Mutations in a minibinder against a phage tail assembly chaperone-like domain-containing protein

Target sequence: MARPTQDDFAVFTTRPKISTRDNDESSPTFGQRVVRDFTDAEWDDAKASAQYEIDNWDEAQLGRIRGERDYLLQQSDWAINNDSPLSSADQASVTTWRQELRDLPTSEADVADIVIPACPVSGVVDR

Starting binder sequence: NNHSMKRYIVFPPQPGGYISPFDMSVLDSEEKMFKWLIKEGFDENEDFYDQLDDKGYILLLQDV

All structures and changes in binding described here are computed predictions, not experimental observations.

The first step puts arginine in place of binder Asp53, which contacts target Arg21 and forms a salt bridge with Arg33, and aspartate in place of Leu61, which pairs with the backbone of target Lys17 and rests against Ser19 and Val35. The variant ranks far lower than the starting design and has no reliable pose. Charge repulsion at the arginines and a charge beside the nonpolar Val35 are both plausible causes.

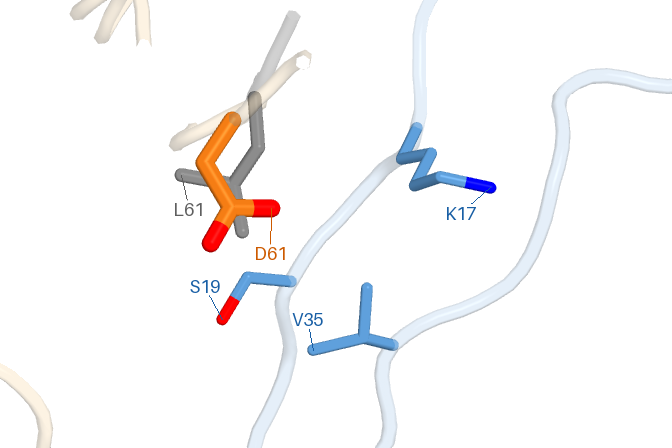
Aspartate in place of Leu61, overlaid on the earlier pose near target Lys17, Ser19 and Val35, with the old side chain gray, the new one orange and target residues blue. Dashes in these pictures mark polar contacts in a single prediction; the text goes by what most predictions agree on, which may be fewer bonds.

The next step tries lysine in place of binder Phe11, which touches target Phe12, and valine in place of Gln62, which hydrogen-bonds to the backbone of target Val11 and Thr14. This pair comes out behind in the prediction. Lys11 finds no steady partner, and Val62 touches target Ala10, Thr14 and Pro16 without hydrogen bonding, so either loss may contribute.

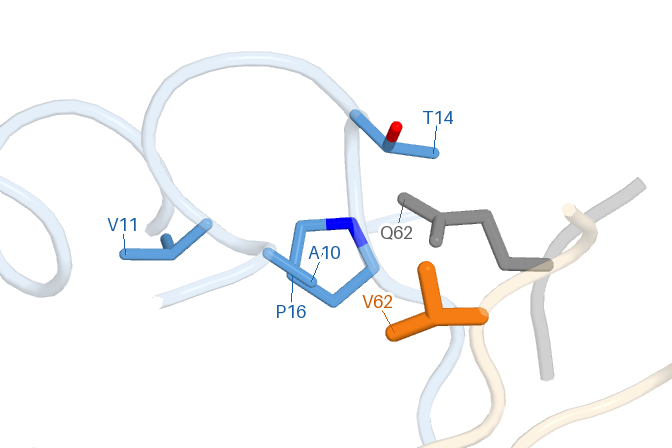
Valine in place of Gln62, with target Ala10, Val11, Thr14 and Pro16.

Glutamate in place of binder Asp50, a salt-bridge partner of target Arg21, is combined with serine in place of Asp53, the partner of target Arg33. The result ranks far lower, and its placement is uncertain. Glutamate keeps its charge while serine removes one, which casts more suspicion on position 53.

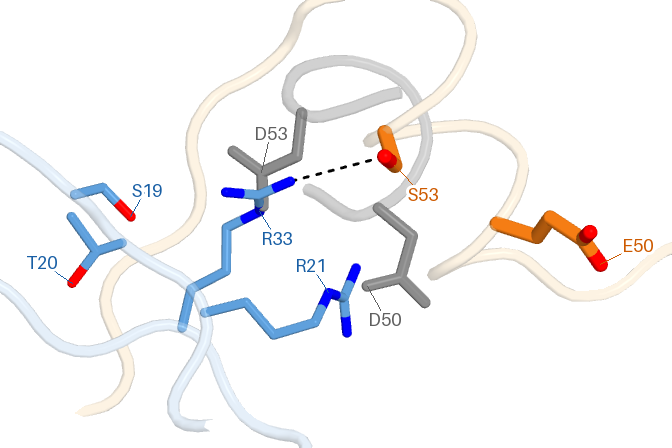
Serine in place of Asp53 and glutamate in place of Asp50, near target Arg21 and Arg33.

Binder Tyr18 hydrogen-bonds to target Ser49 and Glu53, and binder Leu59 lies against target Ser19, pairing with its backbone. With glutamine in place of Tyr18 and aspartate in place of Leu59, the design falls far behind in the prediction. No dependable pose emerges. Aspartate is a poor strand former and may weaken the pairing, though the lost aromatic ring could also matter.

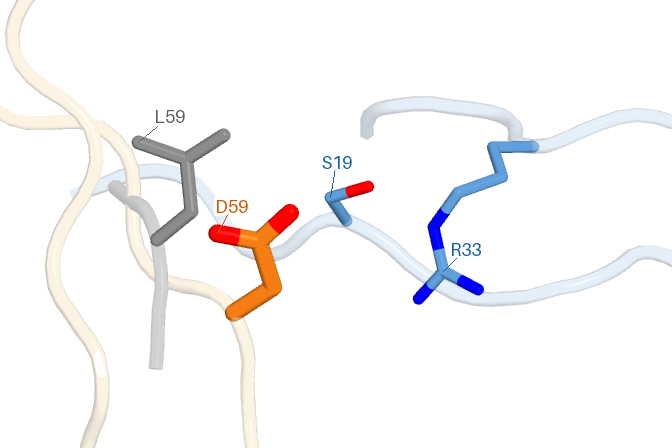
Aspartate in place of Leu59, with target Ser19 and Arg33.

The following step places aspartate in place of binder Ser20, which hydrogen-bonds to target Glu53, and tryptophan in place of Phe22, which contacts target Met1, Pro4, Glu53 and Trp57. The variant ranks about level with the incumbent. Asp20 brings a like charge close to target Glu53, while Trp22 hydrogen-bonds to that residue and touches Pro4, so a loss and a gain may cancel.

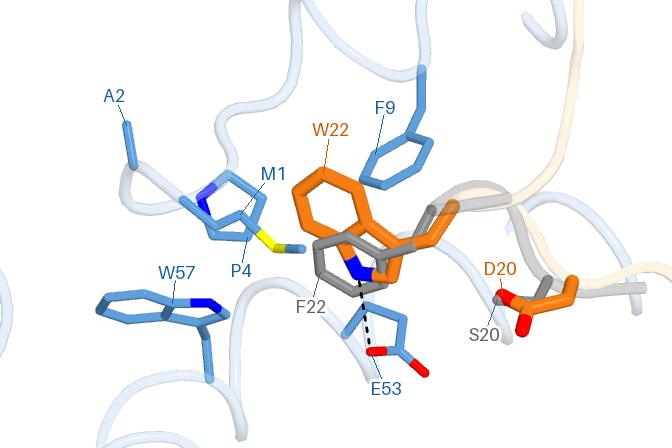
Tryptophan in place of Phe22 and aspartate in place of Ser20, near target Pro4, Glu53 and Trp57.

Leucine in place of binder Ile19, which only grazes target Phe12, Phe38, Ser49 and Glu53, comes with isoleucine in place of Pro21, which sits against target Phe9 and Ala50. The design ranks higher and becomes the incumbent. Leu19 settles against target Phe38, and Ile21 adds contact with target Ile54 and Glu53, including a backbone hydrogen bond to the latter. Fuller nonpolar packing probably helps, as may the backbone NH that proline lacks, but neither mutation is tested alone.

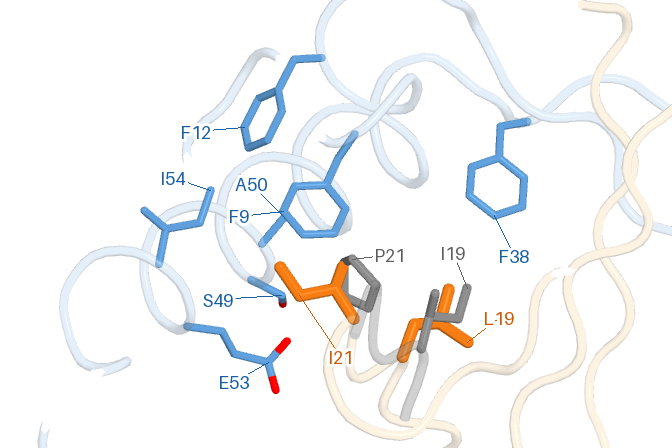
Isoleucine in place of Pro21 and leucine in place of Ile19, with target Phe9, Phe38, Ala50, Glu53 and Ile54.

On this background, the next step tests methionine in place of Leu19, the contact for target Phe38, and tyrosine in place of Phe22, which now touches target Pro4, Glu53 and Trp57. The ranking is essentially unchanged. Met19 keeps the Phe38 contact, and Tyr22 stays against target Trp57 while hydrogen-bonding to the Glu53 backbone. Both appear to be adequate stand-ins, and neither is kept.

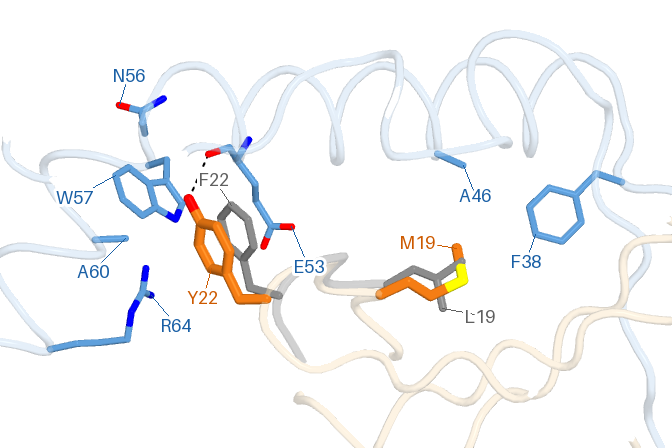
Tyrosine in place of Phe22 and methionine in place of Leu19, with target Phe38, Glu53, Trp57 and Ala60.

Tyrosine in place of Phe22 returns, now with glycine in place of binder Asp53, which engages target Arg21 and Arg33. The variant comes out far behind in the prediction, without a credible pose. Because the tyrosine is tolerated in the previous step, glycine is the likelier cause: it removes the charge and can loosen the binder's second helix.

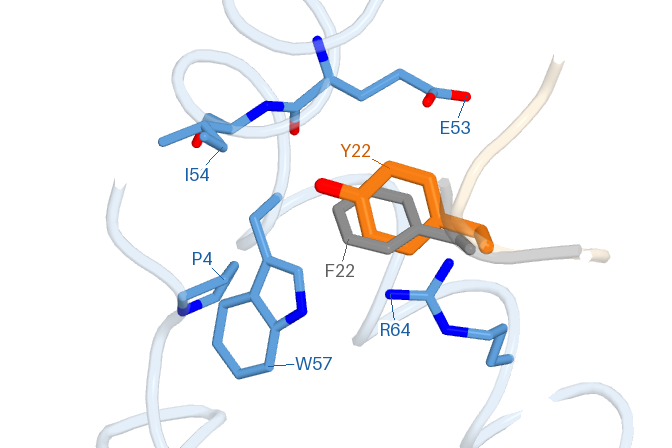
Tyrosine in place of Phe22, overlaid on the earlier pose near target Pro4, Glu53 and Trp57.

Another step introduces lysine in place of binder Ile21, which lies among target Phe9, Ala50, Glu53 and Ile54, and valine in place of Phe22, beside target Trp57. It ranks far lower and cannot be placed reliably. Lysine probably suits the largely nonpolar site poorly, and valine may be too short to reach Trp57.

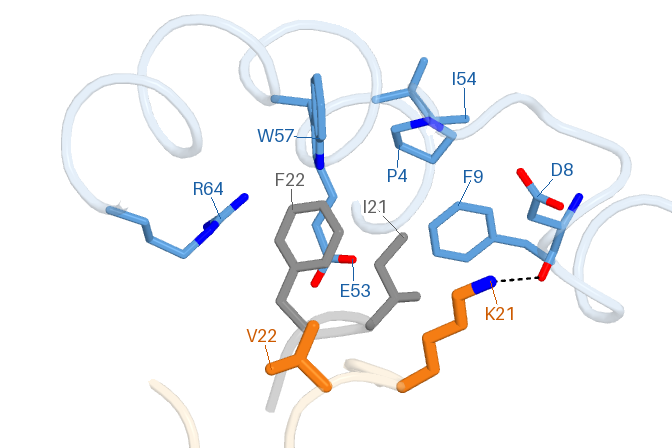
Lysine in place of Ile21 and valine in place of Phe22, near target Phe9, Ile54 and Trp57.

Glutamate in place of binder Phe22, the neighbor of target Pro4, Glu53 and Trp57, is paired with glutamate in place of Asp23, which has no steady contact. This design comes out ahead in the prediction and takes over as the incumbent. Glu22 forms a salt bridge with target Arg64 and hydrogen-bonds to Trp57 and, through its backbone, to Glu53. Both new glutamates touch target Met1. These gains plausibly outweigh the like charge of target Glu53, although the two mutations share the credit.

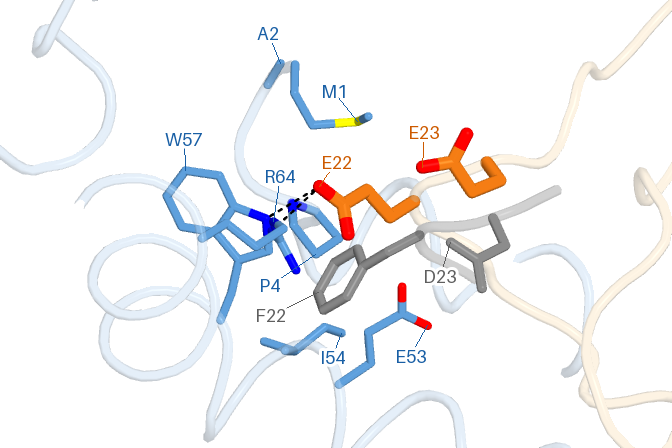
Glutamate in place of both Phe22 and Asp23, with target Met1, Glu53, Trp57 and Arg64.

The next mutations are leucine in place of binder Tyr18, which contacts target Ser49 and hydrogen-bonds to Glu53, and glutamine in place of Leu61, which lies along target Lys17, Ser19 and Val35. Together they rank far lower. Gln61 preserves the strand contacts and adds a hydrogen bond to target Ser19, whereas Leu18 hardly reaches target Ser49. Losing the tyrosine may be costly, but so may a polar group beside Val35.

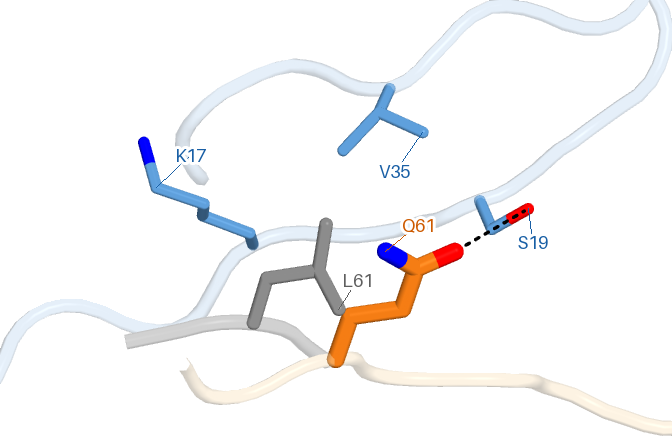
Glutamine in place of Leu61, with target Lys17, Ser19 and Val35.

Aspartate in place of binder Glu22, which reaches target Trp57 and Arg64, accompanies asparagine in place of Asp53, the salt-bridge partner of target Arg33. The prediction puts the variant far behind and gives no trustworthy pose. Shortening one acid and neutralizing the other could break either salt bridge.

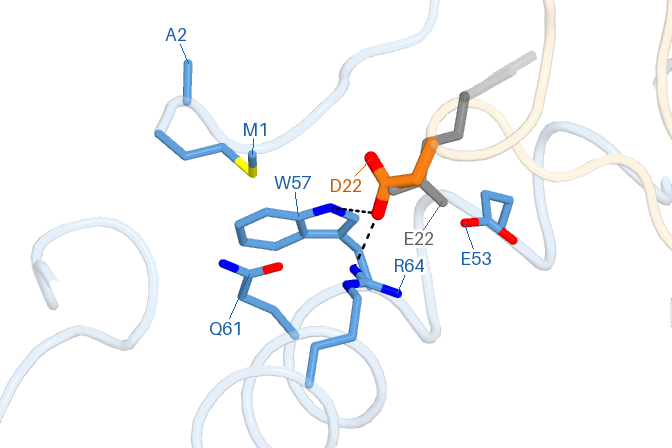
Aspartate in place of Glu22, near target Glu53, Trp57 and Arg64.

The step after that uses arginine in place of binder Glu23, which touches target Met1, and phenylalanine in place of Leu60, which nestles against target Pro16, Ile18 and Phe38. It ranks neither higher nor lower to any clear degree, and the incumbent stays. Arg23 retains the Met1 contact despite nearing target Arg64, and Phe60 meets target Phe12, Pro16 and Phe38, suggesting room for a larger hydrophobe. Binder Tyr18 loses its contacts here, so they may not be indispensable.

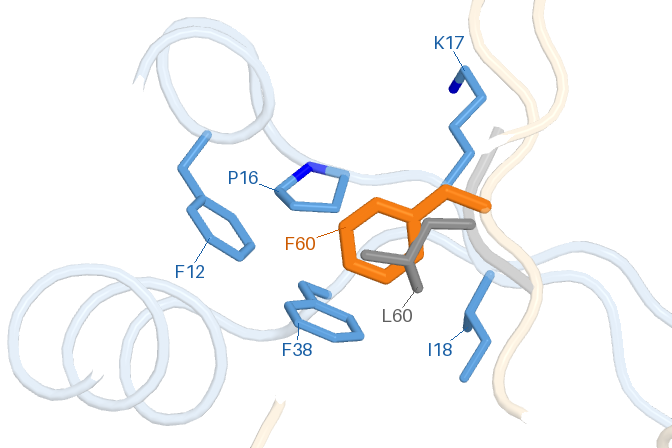
Phenylalanine in place of Leu60, with target Phe12, Pro16, Ile18 and Phe38.

Binder Asp54 forms a salt bridge with target Arg21 in the incumbent, and Leu59 pairs with target Ser19. Methionine in place of Asp54 and phenylalanine in place of Leu59 yield a design that ranks far lower, with its pose unresolved. The missing charge or crowding along the paired strands could be responsible.

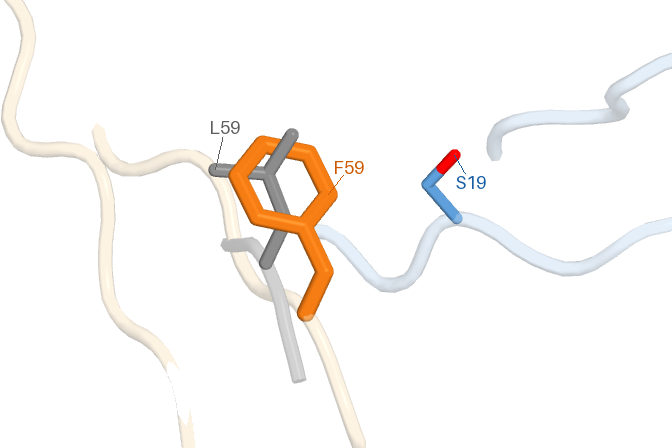
Phenylalanine in place of Leu59, beside target Ser19.

Threonine in place of binder Ile21, now surrounded by target Pro4, Asp8, Phe12, Ala50 and Ile54, is tested with alanine in place of Leu60, the contact for target Pro16, Ile18 and Phe38. The pair comes out far behind in the prediction and lacks a convincing pose. Both mutations remove nonpolar bulk, probably leaving these sites underfilled.

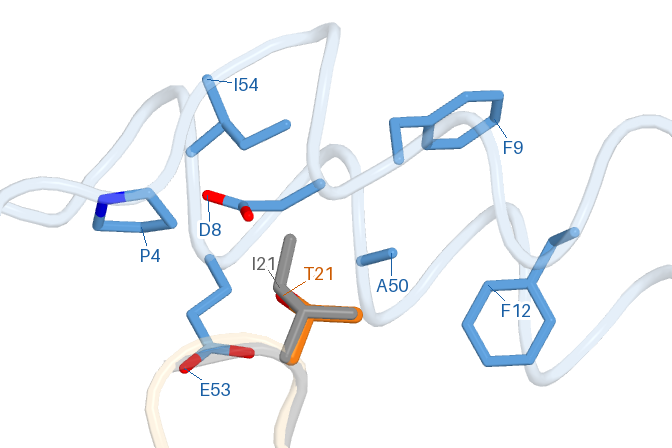
Threonine in place of Ile21, overlaid on the earlier pose among target Pro4, Asp8, Phe12, Ala50 and Ile54.

Next come asparagine in place of binder Phe11, which leans on target Phe12, and phenylalanine in place of Asp54, which pairs with target Arg21. The variant ranks far lower. Neither new residue holds a steady contact, and binder Ile9 and Tyr18 also lose theirs. Giving up an aromatic contact and a salt bridge together likely loosens the interface.

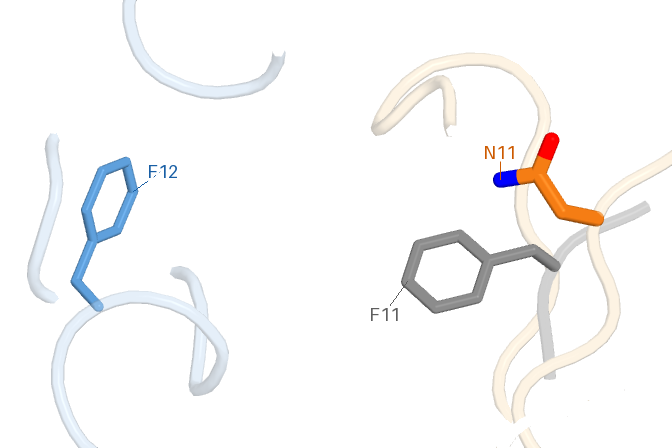
Asparagine in place of Phe11, near target Phe12.

Glutamate in place of binder Ser20, which hydrogen-bonds to target Glu53, is joined by tyrosine in place of Leu60, which faces target Pro16, Ile18 and Phe38. This step lands far behind in the prediction, with no settled pose. Since phenylalanine is tolerated at position 60, the tyrosine hydroxyl may be unwelcome there. Glu20 may also be repelled by target Glu53, although the shorter aspartate is accommodated in an earlier step.

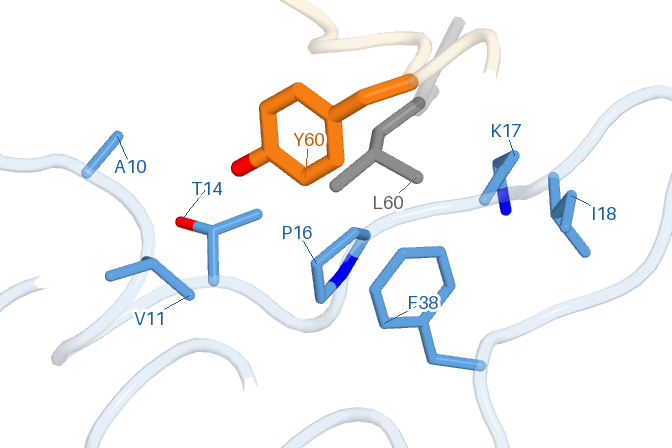
Tyrosine in place of Leu60, with target Val11, Pro16, Ile18 and Phe38.

Tyrosine in place of Leu60 is then combined with tyrosine in place of Leu59, which pairs with target Ser19. The design ranks far lower, and its pose shifts. Tyr59 touches target Ile18 but loses the backbone pairing, while Tyr60 contacts target Val11, Pro16 and Phe38. The adjacent rings appear to displace the binder's strand.

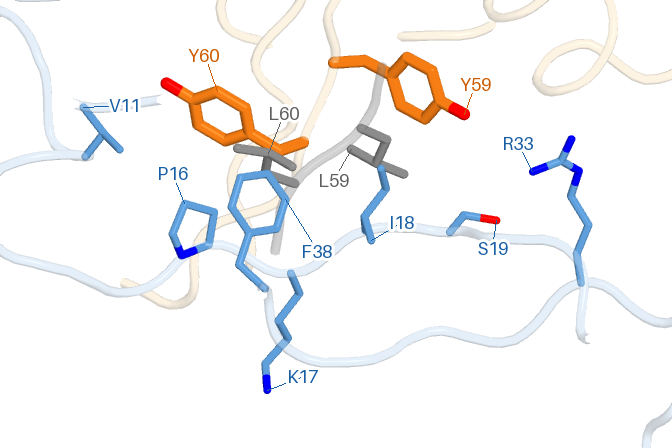
Tyrosine in place of both Leu59 and Leu60, with target Val11, Pro16, Ile18, Ser19 and Phe38.

A further step has proline in place of binder Ile21, which sits between target Phe12, Ala50 and Ile54 and bonds to Glu53 through its backbone, and valine in place of Leu60, beside target Pro16, Ile18 and Phe38. It comes out far behind in the prediction. In the shifted pose, Pro21 merely brushes target Ser49 and Val60 keeps only Phe38, again suggesting that these sites need filling.

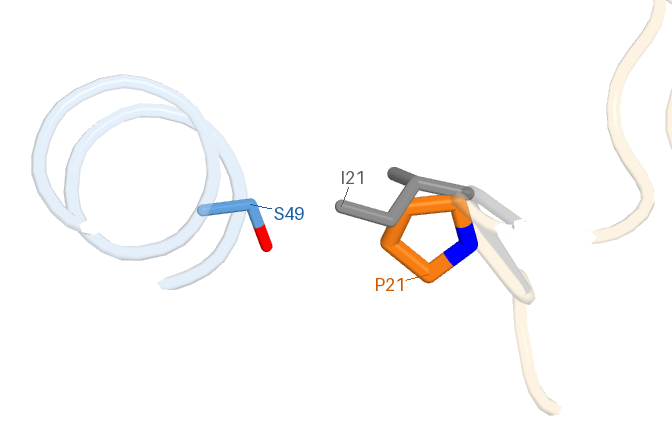
Proline in place of Ile21, with the old binder overlaid on the new pose near target Ser49.

The best design overall carries leucine in place of Ile19, isoleucine in place of Pro21, and glutamate in place of both Phe22 and Asp23. It ranks far higher than the starting design, and its interface is predicted with confidence.

Final binder sequence: NNHSMKRYIVFPPQPGGYLSIEEMSVLDSEEKMFKWLIKEGFDENEDFYDQLDDKGYILLLQDV

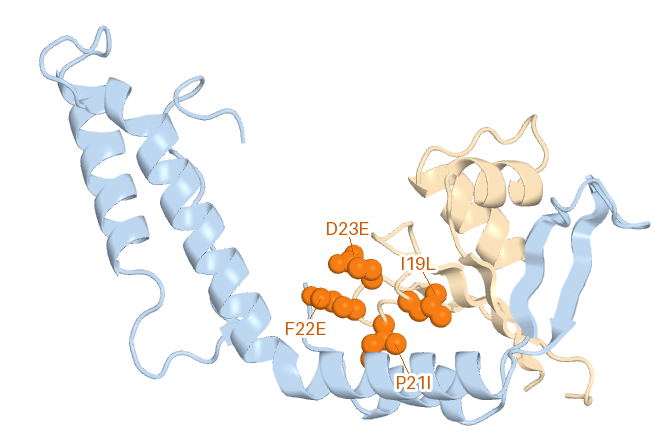
The final complex, with the target pale blue, the binder pale orange and the side chains that differ from the start as orange spheres.

With the caution that every mutation is tested in a pair, the predictions favor a binder strand that pairs with target Lys17 and Ser19, with leucines at binder positions 59 and 61 and leucine or phenylalanine at 60, facing target Pro16 and Phe38. They favor aspartates at binder 50, 53 and 54 opposite target Arg21 and Arg33; every variant that replaces Asp53 or Asp54 ranks far lower. In the binder loop, they favor leucine or methionine at 19, isoleucine at 21, and a glutamate at 22 that reaches target Trp57 and Arg64, while position 23 appears permissive. Binder Phe11, Tyr18 and Gln62 seem worth retaining. The changes to avoid, on these predictions, are removing acids that face the target's arginines, shrinking positions 21 and 60 or making them polar, and putting charge or tyrosine into the paired strand.